The target is an ESAT-6-like protein from bacteria.

Target sequence: MPDVKMNYGSMEQMEKAFNKAHSQVEDSMREMKKLAQMMGDGALVGMGGDAFKAAIEQKLMKRMKVLSEKMKELEQDVRGAVQATRDGVSTAQSRFK

Starting binder sequence: DLKMSAELMMDIANIINNALASDDTSPEASLQGVRDIISALEKLKKKKPKDAKILQMFIDPGKRVDAAAS

Predicted starting complex, target first:
């Protein structure tokens, strides 16, 4: 059995890492969206420009949002696990009823 | 003032559409799609050195997403 340890310190580090990852993905999404808008403003020329904007806005941004939301979900899951562990006595007492 | 040729716009659009062709919106598939886009943009940058600066402007944020989600 591998000696993998998860303690409260490591869980807190994971929570902070997921929060930071969420922020970094959101910042990168904003940067790419801004770049696509800047490049489209001065020279939208038919199907090439439309295809480029659609690929960025409808596919890439959507998938990056999935990643951003997953990072937030993981942060919340770790936070919830820490809370459930700290509240374990209360939860065990409820189950005896 | 950045300008992109219609050919470059189509090349980038095709790269994105090909990498994200699946309707699988899972985080795992989404991350793999981003990685595939970065890889294809790097190859395109080598093939079109004239457009390297513009391509790098998309590659860099993509690499930050990959790093953050990895």

Nothing here is measured: all structures and effects on binding are computed predictions.

## Mutant 1

If the template (the best binder so far, initially the starting sequence) acquires p.Met4Phe + p.Ser22Asp + p.Thr25Val + p.Arg64Asn, which way does binding move?

Prediction: Sharply downward, most likely. Binder loop residue 4 loses target Phe52, and Asn64 in helix 3 gives up the salt bridge to target Glu31. A new bridge from binder Asp22 to target Arg63 apparently cannot compensate. The template stays unless a mutant improves on it.

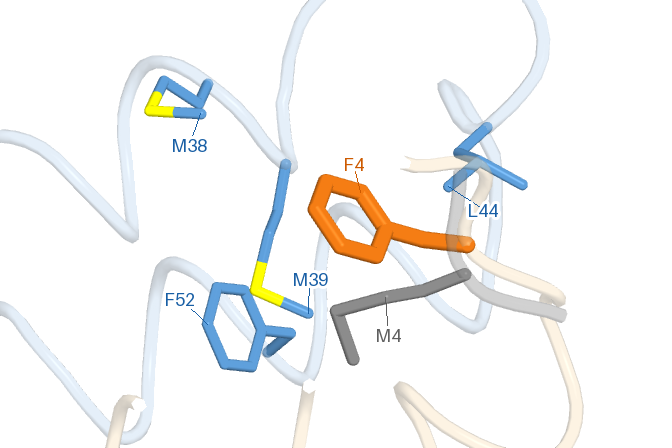
Swap p.Met4Phe near target Met39 and Phe52, with the old side chain gray, the new orange and target residues blue. Throughout, dashed lines are the polar contacts of just the one model drawn; some don't hold up in repeat predictions, and the text doesn't count them.

## Mutant 2

Is binding preserved with p.Leu20His + p.Ser26Thr + p.Phe58Trp?

Prediction: No, it is reduced. In binder helix 1, His20 hydrogen-bonds to target Arg63 but loses leucine's contacts with Lys59 and Leu60. That may outweigh the broader packing of binder Trp58 in helix 3.

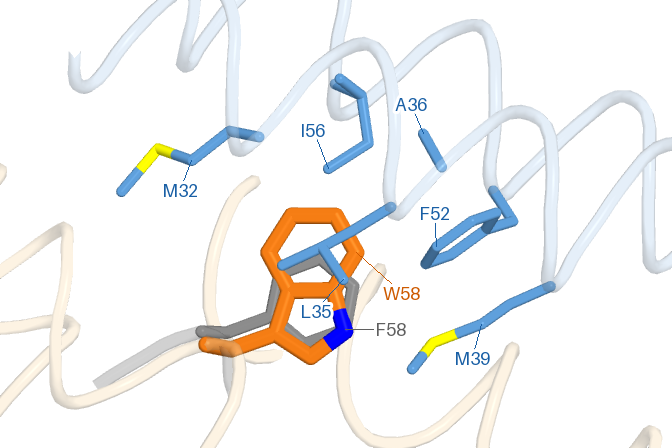
Swap p.Phe58Trp among target Met32, Leu35, Met39 and Phe52.

## Mutant 3

Imagine the template with p.Ile16Met + p.Leu20Gln + p.Phe58Val + p.Val65Ile. How does affinity compare?

Prediction: Far lower, with no reliable binding pose. Binder Ile16 and Leu20 originally share target Leu60, while binder Phe58 covers target Leu35, Met39 and Phe52. Polar glutamine and small valine may erode this hydrophobic packing.

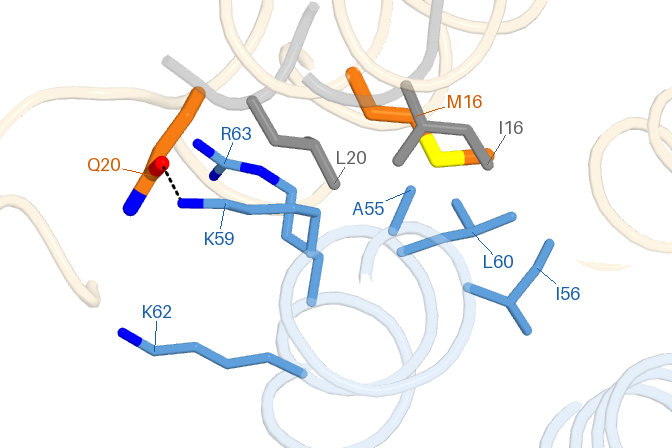
Swaps p.Ile16Met + p.Leu20Gln near target Ile56, Leu60 and Arg63.

## Mutant 4

Which way does binding move if the template gains p.Ile12Val + p.Ser30Leu + p.Leu31Gln?

Prediction: Steeply downward, and the binder's placement becomes uncertain. In the template, Ile12 meets target Phe52, and Ser30 and Leu31 in helix 2 meet target Leu67. Shortening, enlarging and adding polarity, respectively, could each spoil the fit.

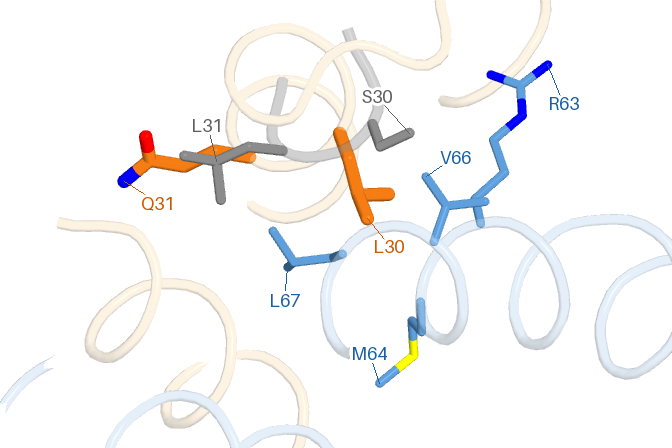
Swaps p.Ser30Leu + p.Leu31Gln beside target Arg63 and Leu67.

## Mutant 5

Does binding hold up with p.Ala21Asn + p.Asp23Arg + p.Asp24His + p.Ile37Tyr?

Prediction: No, it weakens. Tyr37 in binder helix 2 gains packing against target Leu60, but binder loop residue 24 loses its backbone hydrogen bond to target Arg63. Removing negative charge near that arginine may also hurt.

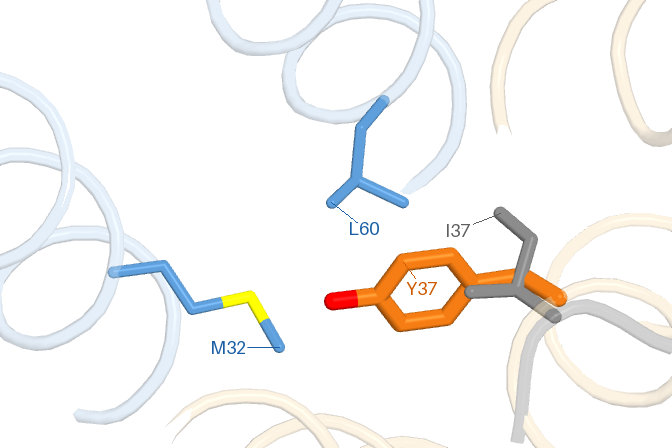
Swap p.Ile37Tyr near target Met32 and Leu60.

## Mutant 6

Picture a binder differing from the template only by p.Leu2Trp + p.Ala13Met + p.Asp23Met + p.Val65Tyr. How does its affinity compare?

Prediction: Much lower, without a dependable pose. Binder Ala13 originally rests against target Ala51, and binder Val65 against target Val25 and Met64. These sites may lack room for larger side chains.

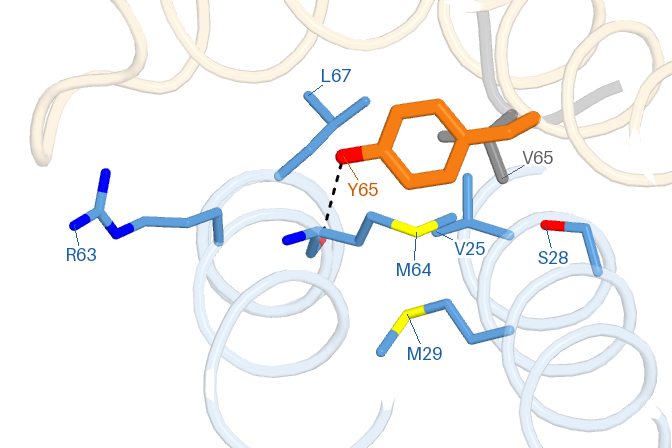
Swap p.Val65Tyr near target Val25 and Met64.

## Mutant 7

If the template acquires p.Leu20Tyr + p.Ser30Asn + p.Phe58Lys, where does binding go?

Prediction: Far downward, most likely. The new contacts are uncertain. One plausible cost is replacing binder Phe58 with a charged lysine opposite nonpolar target Leu35, Met39 and Phe52.

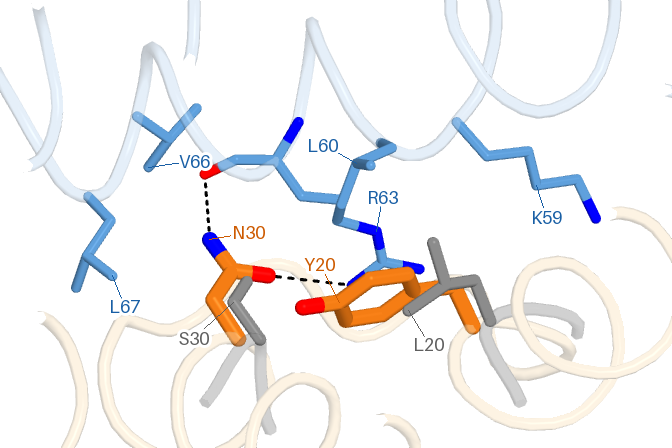
Swaps p.Leu20Tyr + p.Ser30Asn around target Leu60, Arg63 and Leu67.

## Mutant 8

Is binding maintained with p.Met4Gln + p.Ile16Tyr + p.Leu20Trp?

Prediction: No, it falls greatly, and no trustworthy pose emerges. Large rings on binder helix 1 may crowd target Ile56 and Leu60, while binder Gln4 is a more polar partner than methionine for target Met39 and Phe52.

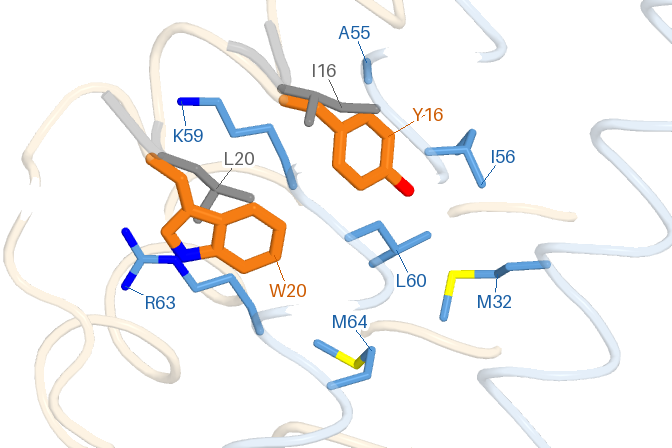
Swaps p.Ile16Tyr + p.Leu20Trp near target Ile56, Leu60 and Arg63.

## Mutant 9

Imagine adding p.Met4Tyr + p.Ser30Val + p.Val34Phe to the template. How does affinity compare?

Prediction: Far lower. Phe34 in binder helix 2 packs against target Leu60, Arg63, Met64 and Leu67. However, binder Tyr4 loses target Met39 and Phe52, binder Val30 loses target Leu67, and binder Asp24 drops its hydrogen bond. The losses seem to dominate.

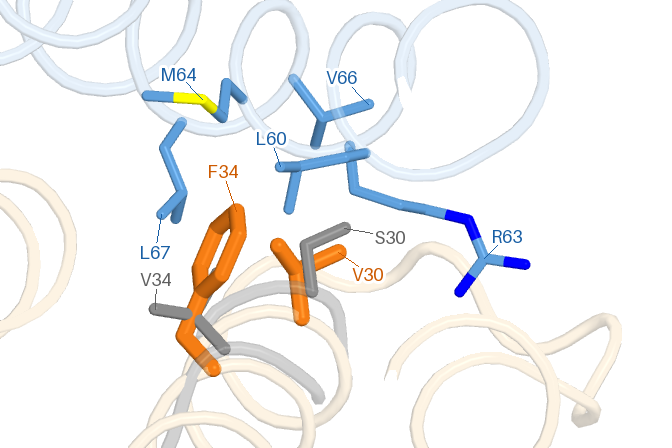
Swaps p.Ser30Val + p.Val34Phe beside target Leu60, Arg63 and Leu67.

## Mutant 10

Which direction does binding take with p.Met9Phe + p.Ser22Gln + p.Asp24Gln + p.Leu31Phe?

Prediction: Strongly downward, leaving the pose unresolved. A rigid ring may fit poorly where flexible binder Met9 meets target Gly48 and Phe52. The loop swaps could also disturb backbone hydrogen bonds to target Arg63.

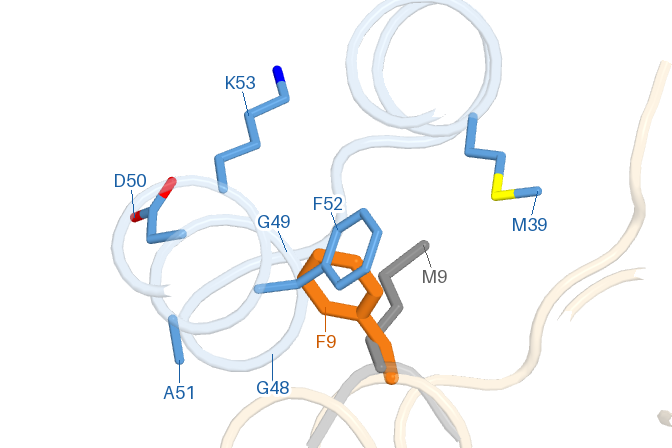
Swap p.Met9Phe, overlaid on the template's pose, near target Gly48 and Phe52.

## Mutant 11

Is binding preserved with p.Met9Glu + p.Thr25Asp + p.Ala69Met?

Prediction: Preserved and improved, so this becomes the template. Glu9 in binder helix 1 keeps its packing against target Gly48 and Phe52 and adds a hydrogen bond to the target's Gly49 backbone. Near the binder's end, the longer Met69 reaches target Leu67 and Met71. Binder Asp25 stays against target Arg63, where its charge may help. Any of the three could contribute.

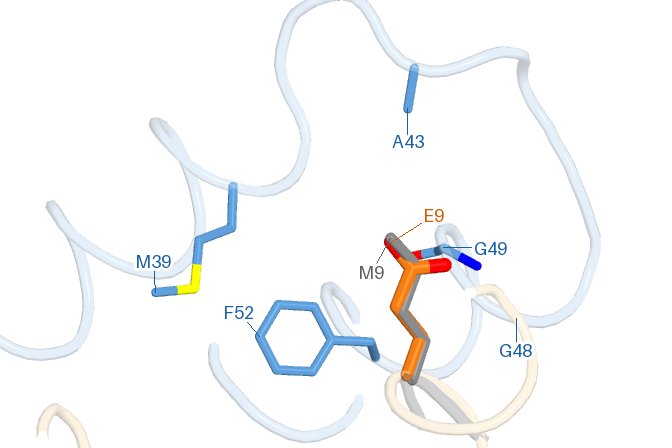
Swap p.Met9Glu beside target Gly48, Gly49 and Phe52.

## Mutant 12

Picture the new template with p.Ala21Met + p.Phe58Tyr + p.Ala68Asn. How does affinity compare?

Prediction: Much lower. Binder Tyr58 hydrogen-bonds to the backbone of target Ala36, but both it and binder Met57 lose target Met39. Binder Arg64 also loses target Gln24. The added bond may not repay the lost packing.

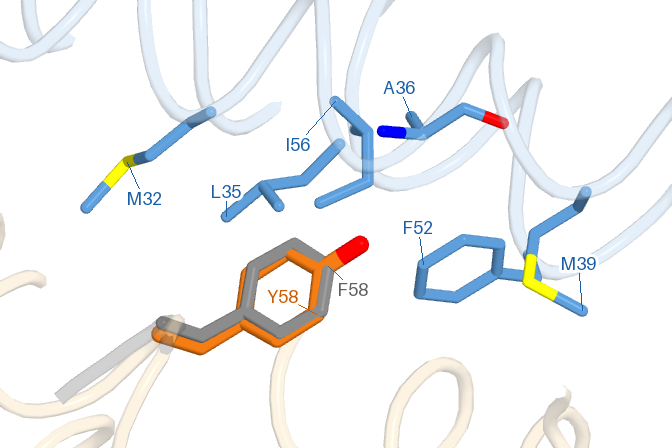
Swap p.Phe58Tyr near target Ala36, Met39 and Phe52.

## Mutant 13

If the template acquires p.Met10Ser + p.Ile54Leu + p.Phe58Tyr, which way does binding move?

Prediction: Downward, most likely. Binder Tyr58 keeps target Met39 this time, but binder Leu54 only grazes it. Short Ser10 in binder helix 1 loses target Gly48 and Ala51, so thinner packing is a plausible cause.

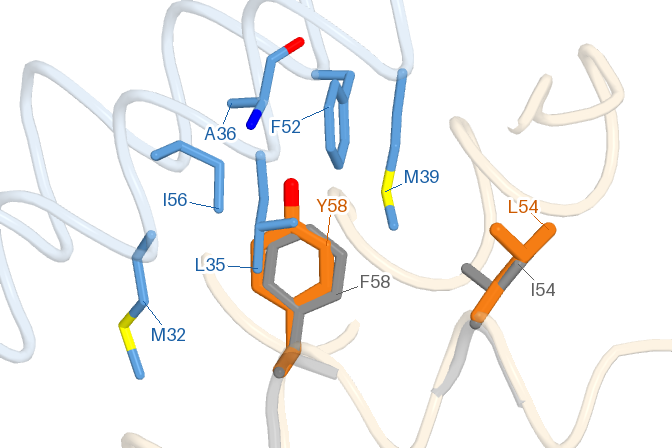
Swaps p.Ile54Leu + p.Phe58Tyr near target Leu35, Ala36 and Met39.

## Mutant 14

Does binding hold up with p.Ile16Lys + p.Leu20Met + p.Pro27His?

Prediction: No, it drops sharply, and the binder cannot be placed reliably. Binder Lys16 would bring charge to nonpolar target Ala55, Ile56 and Leu60. Replacing binder Pro27 may also unsettle helix 2 against target Val66 and Lys70.

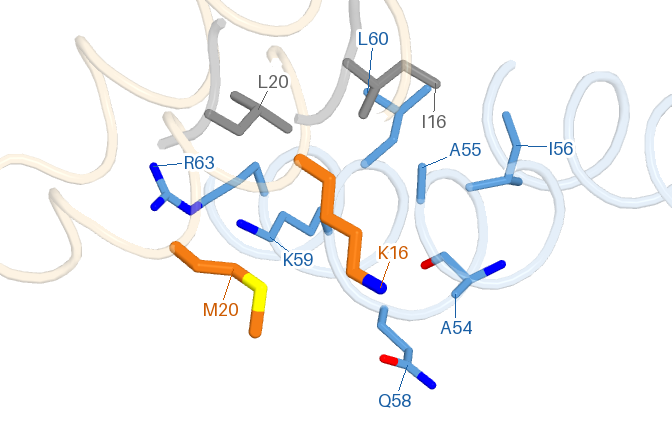
Swaps p.Ile16Lys + p.Leu20Met, overlaid on the template's pose, near target Ile56 and Leu60.

## Mutant 15

Imagine the template carrying p.Glu9Met + p.Ser30Asn + p.Met69Ala. How does affinity compare?

Prediction: Far lower. The two reversions remove the hydrogen bond to target Gly49 and the contact with target Met71. Binder Asn30 hydrogen-bonds to target Arg63 but loses Val66 and Leu67, so the reversions cannot take sole blame.

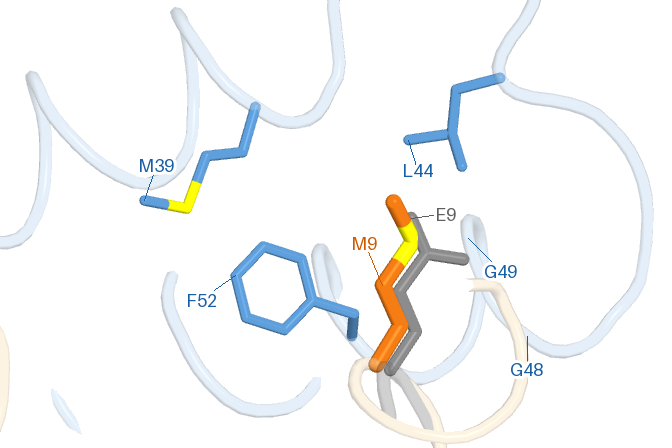
Swap p.Glu9Met near target Leu44, Gly49 and Phe52.

## Mutant 16

Where does binding go if the template gains p.Leu2Met + p.Ser39Thr + p.Ala40Gly + p.Gly62Leu?

Prediction: Upward, most likely, and this becomes the template. Leu62 in binder helix 3 contacts target Met32 and Met64, plausibly filling hydrophobic space that glycine leaves empty. Binder Phe58 also gains target Met32, and binder Met2 settles against target Met39. Binder residues 39 and 40 make no lasting target contact, so their role is unexplained.

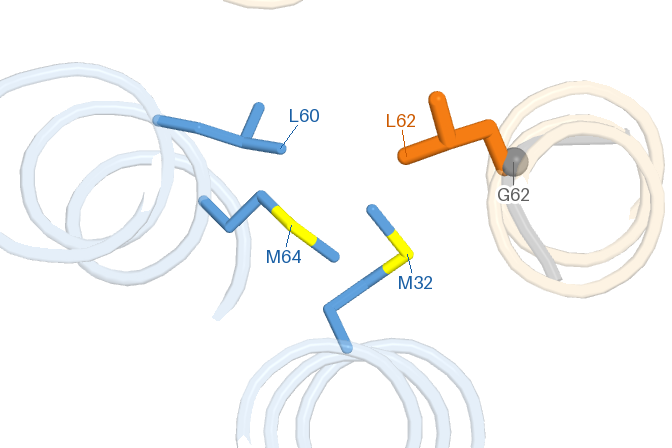
Swap p.Gly62Leu near target Met32, Leu60 and Met64.

## Mutant 17

Is binding maintained with p.Asp24Glu + p.Ala29Leu + p.Leu31Val?

Prediction: No, it is reduced. Leu29 in binder helix 2 packs against target Leu60 and Arg63, but the shorter binder Val31 misses target Leu67, and binder Glu24 loses the backbone hydrogen bond to target Arg63. The trade appears unfavorable.

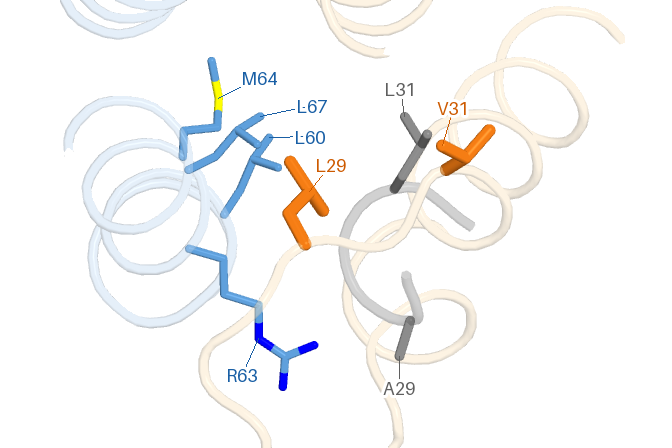
Swaps p.Ala29Leu + p.Leu31Val near target Leu60, Arg63 and Leu67, with the template overlaid on the new pose.

## What the target wants

The best design is mutant 16, which retains the swaps of mutant 11 and is predicted to bind far better than the starting binder.

Final sequence: DMKMSAELEMDIANIINNALASDDDSPEASLQGVRDIITGLEKLKKKKPKDAKILQMFIDPLKRVDAAMS

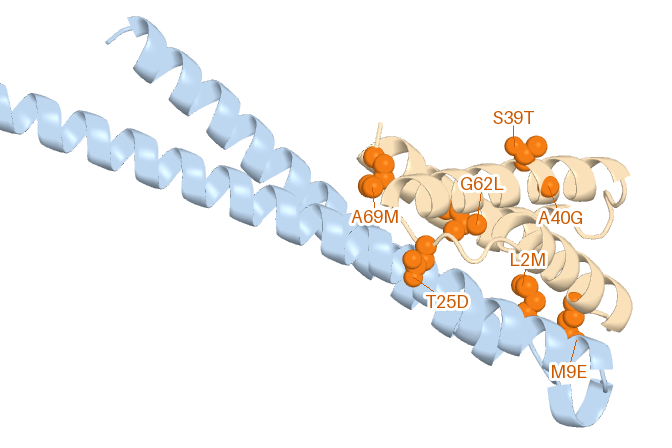
The final complex, with the target pale blue, the binder pale orange and side chains changed from the start as orange spheres.

Because swaps always come in groups, preferences at single positions are inferences. The predictions favor a hydrophobic binder face: Met4 and Phe58 on target Met39 and Phe52, aliphatic Ile16 and Leu20 along target Ala55 to Arg63, and small Ser30 with Leu31 on target Leu67. They also favor extending that face with binder Leu62 and Met69, which reach target methionines.

Favored polar contacts accompany this packing: binder Glu9 to the target Gly49 backbone, the backbone of binder Ser22 and Asp24 to target Arg63, and binder Arg64 to target Glu31.

On the binder, the predictions argue against rings at 4, 16 and 20, positive charge at 16 or 58, tyrosine at 58, larger residues at 30, and new hydrogen bonds bought at the expense of hydrophobic packing.